# Nanobody design review: a DUF2170 family protein

The target was a DUF2170 family protein: MDAVLQQRISEAGQRLAGQLGAFDVARIPGEVVVFKVEITGREELPIFITQADSQILCICYLWTESDIAPSRRTALLEAMLDLNIAIPLSSFGRIGDKYLIYGALACEAGADDLAQDLLALSDNAVDALEAMAEYLH

Starting nanobody, numbered sequentially along the chain: QVQLVESGGGLVQPGRSLRLSCAASGYIGDFLRLAWYRQAPGKQRELVASIFRNGNTKYADSVKGRFTISRDNGKNTVYLQMNSLKPEDTAVYYCNVSRNYYWGQGTQVTVSS

Here is the predicted structure of the unmutated complex.
């Protein structure tokens, strides 16, 4: 299952040539299967891809609790909830103190579906950092 | 699903102004980025202007100082004010939401004496 998912991620990167920079895909050691995807030109926004029983989850971390201006925290949280309806293929979330944007796919998703979600995720992450900068230190 | 309808295109003389409008079916305040693109005959579609949810704007070098992107959340509309029009601005102008995902049908702008 690891080799199949890694191959689909690499194929997705090849299909995105001309739209995104090259993918550098590496498996992170551990019990849970996690791949780190670095995109040339967007190395500050790596994507982490994991597969659980029910889905493939693609995650891009954006900021932490300590990055948020305390006086603007409520406004930021409400904005993220509102934006979840409108952003195509991606949604905001939080794990612990880390805020992120993510996409979820069926476990059987192929390279075309993965490419579509990864393009949206990377573009949405860049746009989120620009659009939400006023809430951060 | 977002539907976008452009209006305000037409034929104008060089040096004149036009204002393009884009009406959206979804609330525009919920989008990270709104934009205008244009495509001249035989050329690739190019970004003209973008506006982010926080009000920040970006412009192509060829239109800086002449064009202004804006939005009115109350009217659910994105605008492109085009001043000092040049023949090189002749193109079909497209309203866009979320980069590659939602496009209008386009409105023709022709700048000719």
């Amino acid at each position: 299952m690891d080799a199949v998912l890694q191959q689909r991620i690499s194929e997705a990167g090849q299909r995105l040539a001309g739209q995104l920079g090259a993918f550098d895909v590496a498996r992170i050691p551990g019990e849970v299967v996690v791949f780190k995807v670095e995109i040339t030109g967007r190395e500050e926004l790596p994507i982490f891809i994991t597969q659980a029983d029910s889905q493939i989850l693609c995650i891009c971390y954006l900021w932490t609790e300590s990055d948020i201006a305390p006086s603007r925290r409520t406004a930021l949280l409400e904005a993220m909830l509102d934006l979840n309806i409108a952003i195509p293929l991606s949604s905001f979330g939080r794990i612990g103190d880390k805020y992120l944007i993510y996409g979820a796919l069926a476990c059987e998703a192929g390279a075309d579906d993965l490419a579509q979600d990864l393009l949206a995720l990377s573009d949405n992450a860049v746009d989120a950092l620009e659009a939400m900068a006023e809430y951060l230190h | 699903q977002v539907q976008l309808v452009e209006s305000g295109g037409g034929l104008v003389q060089p040096g004149r102004s036009l204002r393009l409008s884009c009406a959206a079916s979804g609330y525009i305040g919920d989008f990270l980025r709104l934009a205008w693109y244009r495509q001249a005959p035989g050329k690739q579609r190019e970004l003209v202007a973008s506006i982010f949810r926080n009000g920040n704007t970006k412009y192509a070098d060829s239109v800086k100082g002449r064009f202004t992107i804006s939005r009115d959340n109350g009217k659910n509309t994105v605008y492109l004010q085009m001043n000092s029009l040049k023949p090189e601005d002749t193109a079909v102008y497209y309203c866009n939401v979320s980069r590659n995902y939602y496009w209008g049908q386009g409105t023709q702008v022709t700048v000719s004496s």

All structures and outcomes described here are computed predictions, unverified by measurement.

## Arg99 to Asn

The binder's Arg99, in CDR3, formed salt bridges with target Asp123 and Asp127, though it lay near target Arg42. With Asn there, predicted affinity decreased sharply relative to the starting design, which was the first template (the best design so far). The mutant could not be placed reliably, probably because a short, neutral amide cannot replace those bridges.

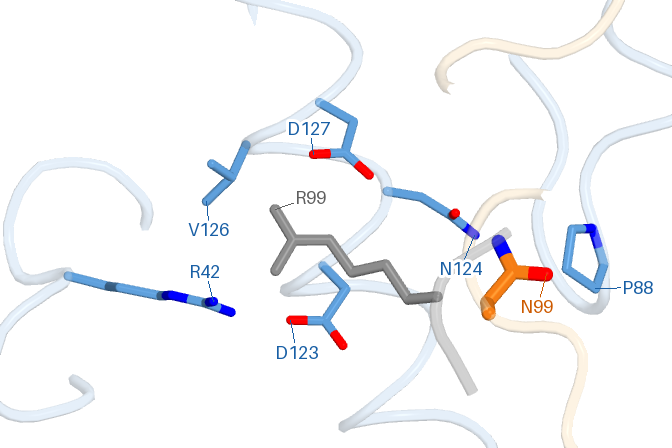
Arg99 (gray) to Asn (orange), overlaid on the template's pose, with target residues including Arg42, Asp123 and Asp127 in blue. Here and below, any dashes link polar atoms that lie close in one sampled model; the description keeps to bonds found in a majority of the models.

## Asn54 to Leu

In CDR2, Asn54 hydrogen-bonded to the backbone of target Glu130 and rested against Ala131. Modelled with the target, the Leu mutant seemed a much weaker binder. No credible pose emerged, perhaps because leucine's side chain cannot donate that hydrogen bond.

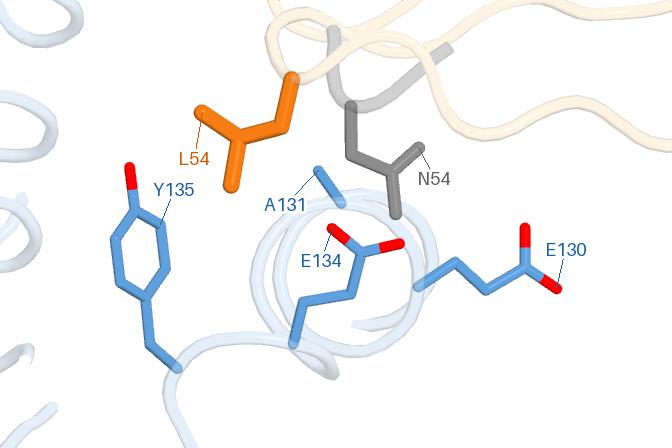
Asn54 to Leu, with target Glu130, Ala131, Glu134 and Tyr135.

## Arg99 to Asn and Tyr102 to Asn

These CDR3 edits replaced the salt-bridging Arg99 and Tyr102, which only grazed target Pro88. Against the template, predicted binding was judged far worse. The binder's position was unresolved. Arg99 to Asn had done similar harm alone, so little could be learned about Tyr102.

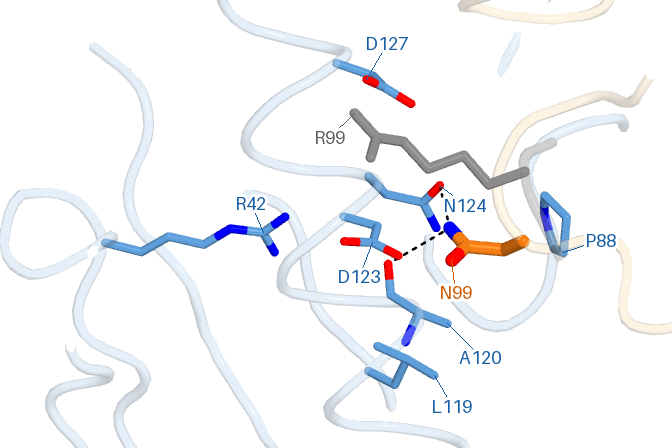
Arg99 to Asn in the double mutant, with target Pro88, Asp123 and Asp127.

## Asp30 to Arg and Ser98 to Phe

CDR1's Asp30 sat near the like-charged target Asp82, while CDR3's Ser98 leaned on target Pro88. With both edits, predicted binding went down steeply, leaving no dependable pose. The charge reversal looked favorable, so crowding by phenylalanine was a plausible cause, but neither edit was tested alone.

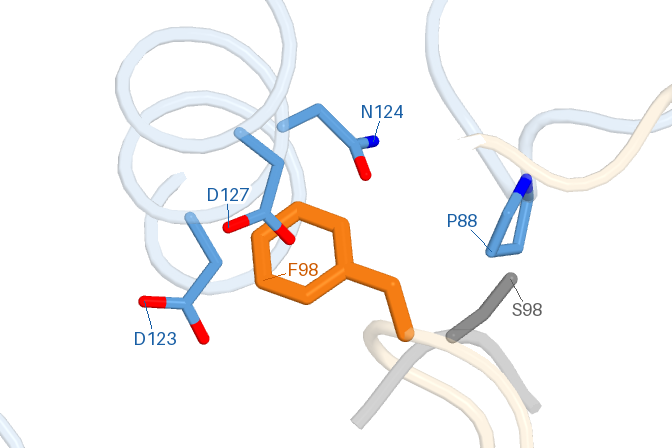
Ser98 to Phe, overlaid on the template's pose, with target Pro88, Asn124 and Asp127.

## Arg99 to Lys

This edit kept the positive charge facing target Asp123 and Asp127. The mutant's computed affinity came out behind the template's, and its placement was uncertain. The loss was smaller than with Asn, suggesting that charge helped but that arginine's reach and forked guanidinium group also mattered.

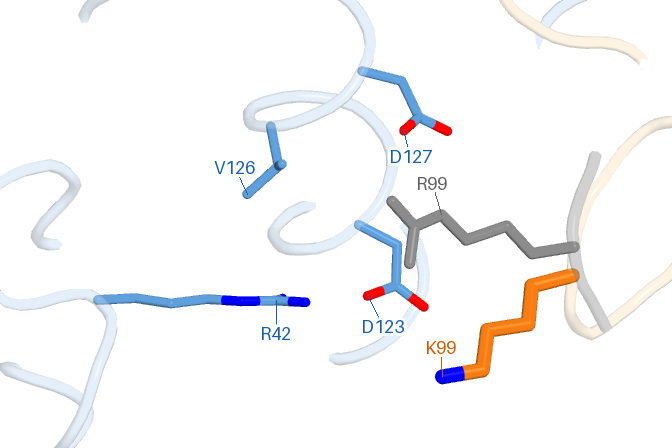
Arg99 to Lys, with target Arg42, Asp123 and Asp127.

## Ser98 to Gly

This edit removed the small CDR3 side chain lying against target Pro88. It pushed predicted binding upward, and the mutant became the template. Gly98 only brushed Pro88, so contacts did not explain the gain. Glycine may have eased crowding or let the loop bend more comfortably.

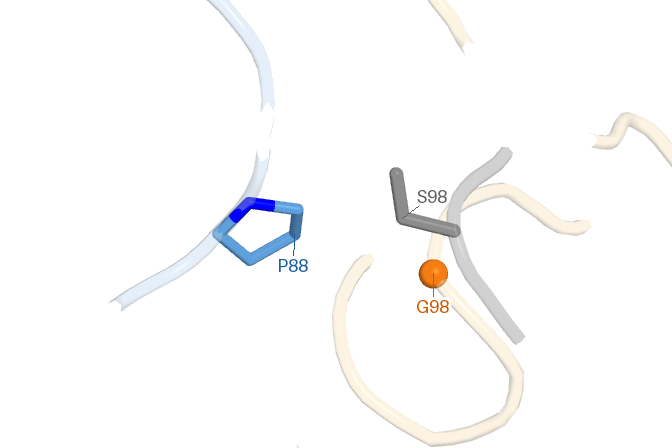
Ser98 to Gly, with target Pro88.

## Asn100 to Ser

CDR3's Asn100 hydrogen-bonded to target Asp123. Following the edit to Ser, predicted affinity decreased relative to the template.

In a shifted pose, Ser100 bonded to target Gln19, Arg42 and Asp123, and binder Arg99 gained a salt bridge to target Glu130. However, three contacts disappeared: binder Phe31 against target Ala86, and the hydrogen bonds from binder Arg53 to target Tyr135 and from binder Asn54 to target Glu130. These losses may have outweighed the gains.

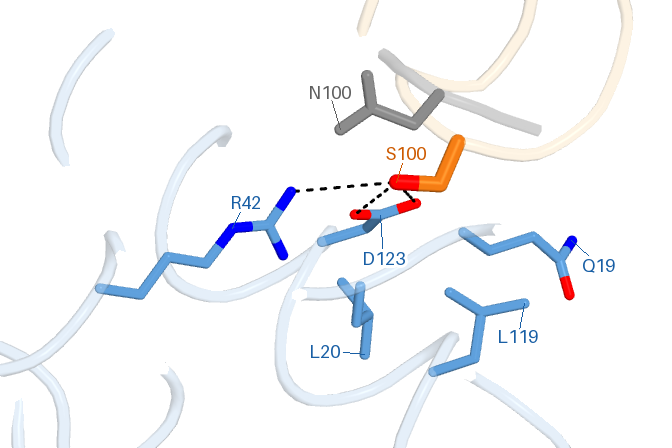
Asn100 to Ser, with the template overlaid on the new pose beside target Gln19, Arg42 and Asp123.

## Asn54 to Lys

Lysine replaced the CDR2 amide bonded to the backbone of target Glu130. In the model, this mutant appeared a far weaker binder and found no convincing position. Since Leu had also failed, the site probably needed asparagine's compact hydrogen-bonding geometry, despite the acidic residues nearby.

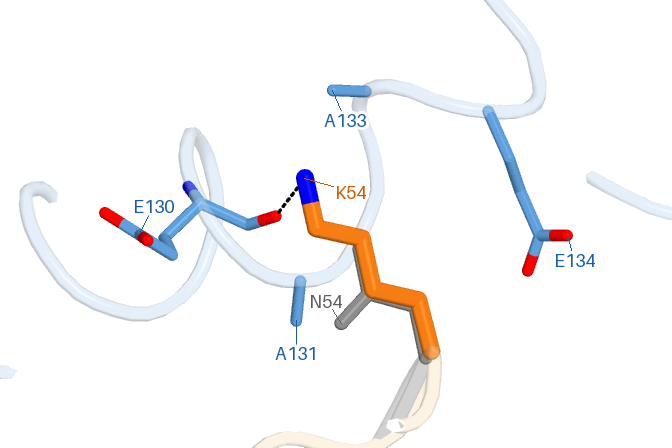
Asn54 to Lys, with target Glu130, Ala131 and Glu134.

## Leu32 to Trp

CDR1's Leu32 nestled among target Leu83, Ile87, Asp127, Ala128 and Ala131. Compared with the template, the Trp mutant's predicted binding was judged worse.

The indole added packing against target Ala86 and Pro88 and a hydrogen bond to Asn124, while binder Arg33 gained a salt bridge to target Asp127. Yet the same three contacts vanished as with Asn100 to Ser, suggesting that the larger ring was accommodated at its neighbors' expense.

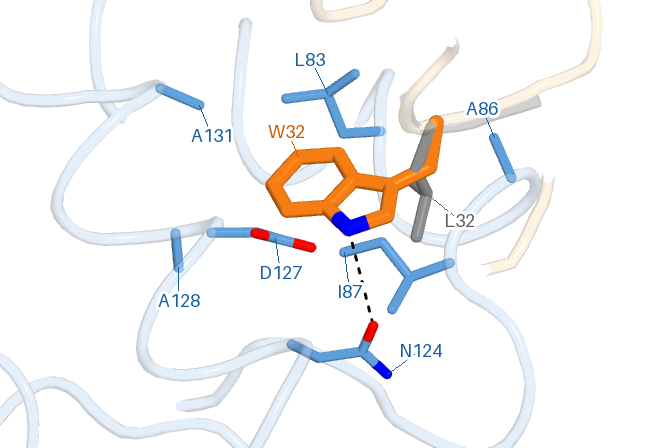
Leu32 to Trp, with the template overlaid on the new pose beside target Leu83, Ile87 and Asn124.

## Arg53 to Pro

CDR2's Arg53 lay against target Leu83 and hydrogen-bonded to Tyr135. With proline, expected binding went down heavily, and no reliable complex was obtained. Proline cannot make that bond, and its rigid backbone may also have distorted the loop.

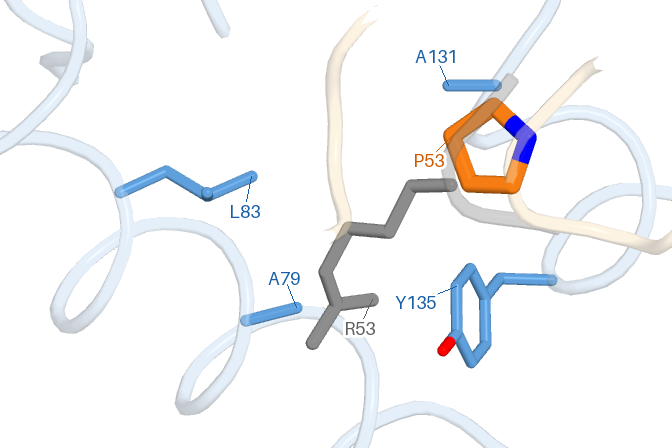
Arg53 to Pro, with target Ala79, Leu83 and Tyr135.

## Arg53 to Pro and Lys58 to Asn

The same proline edit was paired with replacement of CDR2's Lys58, which formed a salt bridge with target Glu130. Predicted affinity came out far behind the template's, with the pose again undetermined. Proline alone could account for this, leaving the effect of Asn58 unknown.

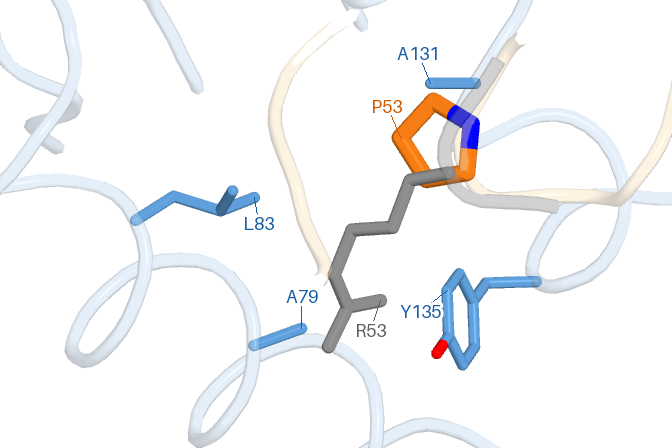
Arg53 to Pro in the double mutant, overlaid on the template's pose, with target Leu83 and Tyr135.

## Leu32 to Trp and Lys58 to Asn

This mutant enlarged the CDR1 side chain facing target Leu83 and Ile87 and removed the CDR2 lysine paired with target Glu130. Together, the edits pushed predicted binding upward, and both joined Gly98 in the template.

The pose shifted. Trp32 again bonded to target Asn124, while Asn58 packed against target Glu130 and bonded to its backbone. Binder Arg33 bridged to target Asp127 and Glu130, and binder Ser50 also bonded to Glu130. Binder Phe31 lost its contact with target Ala86, as did binder Arg53 with target Leu83 and Tyr135.

Since Trp32 alone had lost against the same template, Asn58 made the difference in its presence, perhaps by permitting a pose that suited the indole. Whether Asn58 would help alone was not tested.

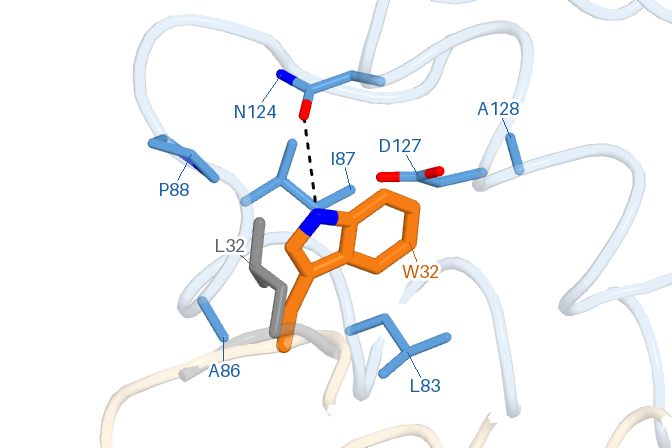
Leu32 to Trp in the double mutant, with the earlier binder overlaid on the new pose beside target Leu83, Ile87 and Asn124.

## Asn100 to Ser, alongside Trp32 and Asn58

Binder Asn100 still hydrogen-bonded to target Asp123. Following the edit to Ser, predicted affinity increased over the template's, and the edit was carried forward.

Ser100 held target Asp123 through both side chain and backbone, and binder Tyr101 gained contact with target Leu119. Unlike before, the edit neither shifted the pose nor cost contacts elsewhere, which may explain the reversal.

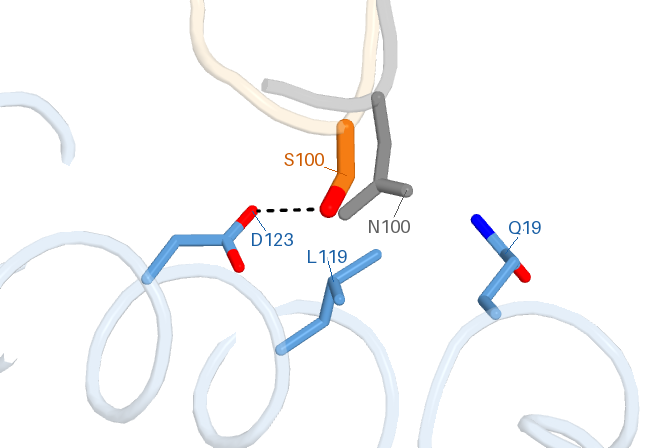
Asn100 to Ser, with target Gln19, Leu119 and Asp123.

## Arg99 to Tyr

Binder Arg99 now lay along target Asp123 and Val126 and bridged to Asp127 and Glu130. Modelled in complex, the Tyr mutant seemed a much weaker binder than the template. It docked differently, with Tyr99 against target Trp63 and Asp67, probably because a neutral ring could not anchor it to the acidic helix.

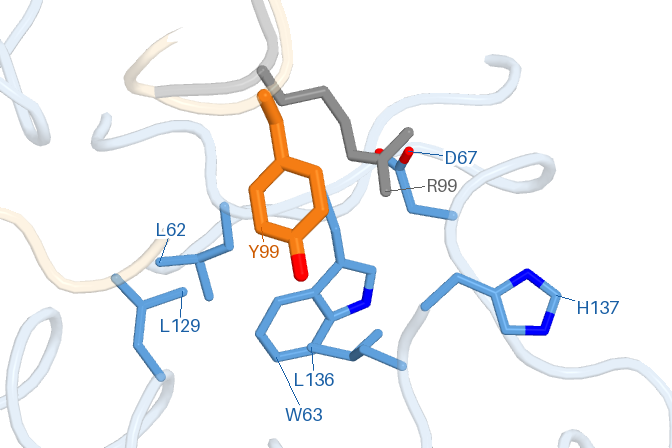
Arg99 to Tyr, with the template overlaid on the new pose beside target Trp63 and Asp67.

## Arg33 to Gly and Ser50 to Val

CDR1's Arg33 formed salt bridges with target Asp127 and Glu130, and CDR2's Ser50 hydrogen-bonded to the latter. With both replaced, predicted binding was judged far worse than the template's. No trustworthy pose remained. Removing polar partners from those carboxylates was the likely cause, though the two edits could not be separated.

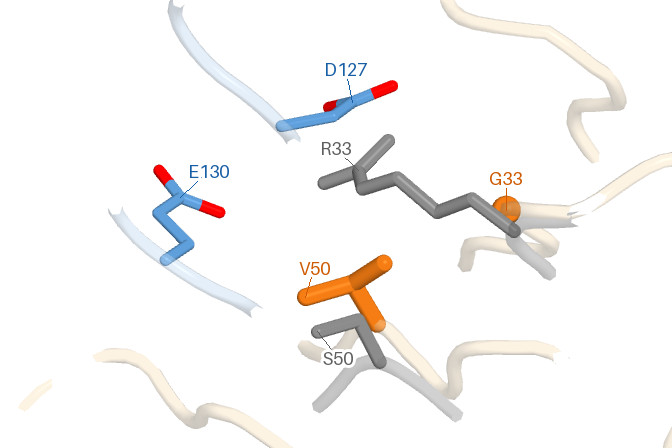
Arg33 to Gly and Ser50 to Val, with target Asp127 and Glu130.

## The resulting design and what the predictions favored

The best design carried Leu32 to Trp, Lys58 to Asn, Ser98 to Gly and Asn100 to Ser. It was predicted to bind far better than the starting nanobody, with moderate confidence in its interface.

Its sequence: QVQLVESGGGLVQPGRSLRLSCAASGYIGDFWRLAWYRQAPGKQRELVASIFRNGNTNYADSVKGRFTISRDNGKNTVYLQMNSLKPEDTAVYYCNVGRSYYWGQGTQVTVSS

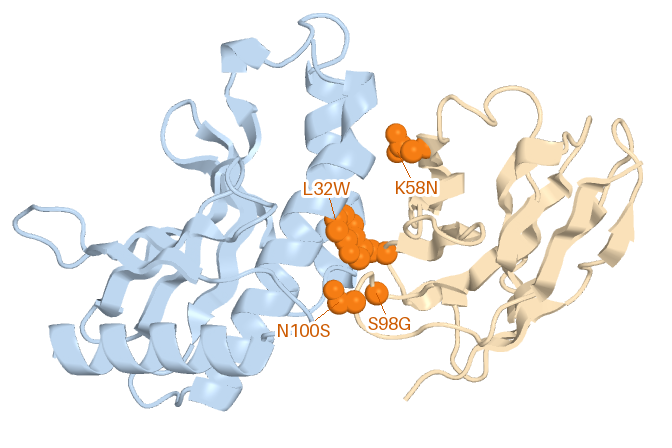
The final complex, with the target pale blue, the binder pale orange and side chains that differ from the start as orange spheres.

The predictions favored positive and polar side chains along the target helix bearing Asp123, Asp127 and Glu130. Binder Arg99 outperformed Lys, Asn and Tyr, and Arg33 shared its salt-bridge partners. Small hydrogen-bonding residues on the binder completed this network: Ser50 and Asn58 at target Glu130, and Ser100 at target Asp123. On the neighboring hydrophobic patch of target Leu83, Ala86 and Ile87, binder Trp32 was favored when accompanied by Asn58. Glycine was preferred at binder position 98.

The predictions disfavored replacing the binder's Arg99, removing Arg33 and Ser50 together, pairing Arg30 with Phe98, and placing Pro at 53 or Leu or Lys at 54. They also favored retesting edits in new surroundings, since Trp32 and Ser100 each lowered predicted binding at first, yet both belonged to the best design.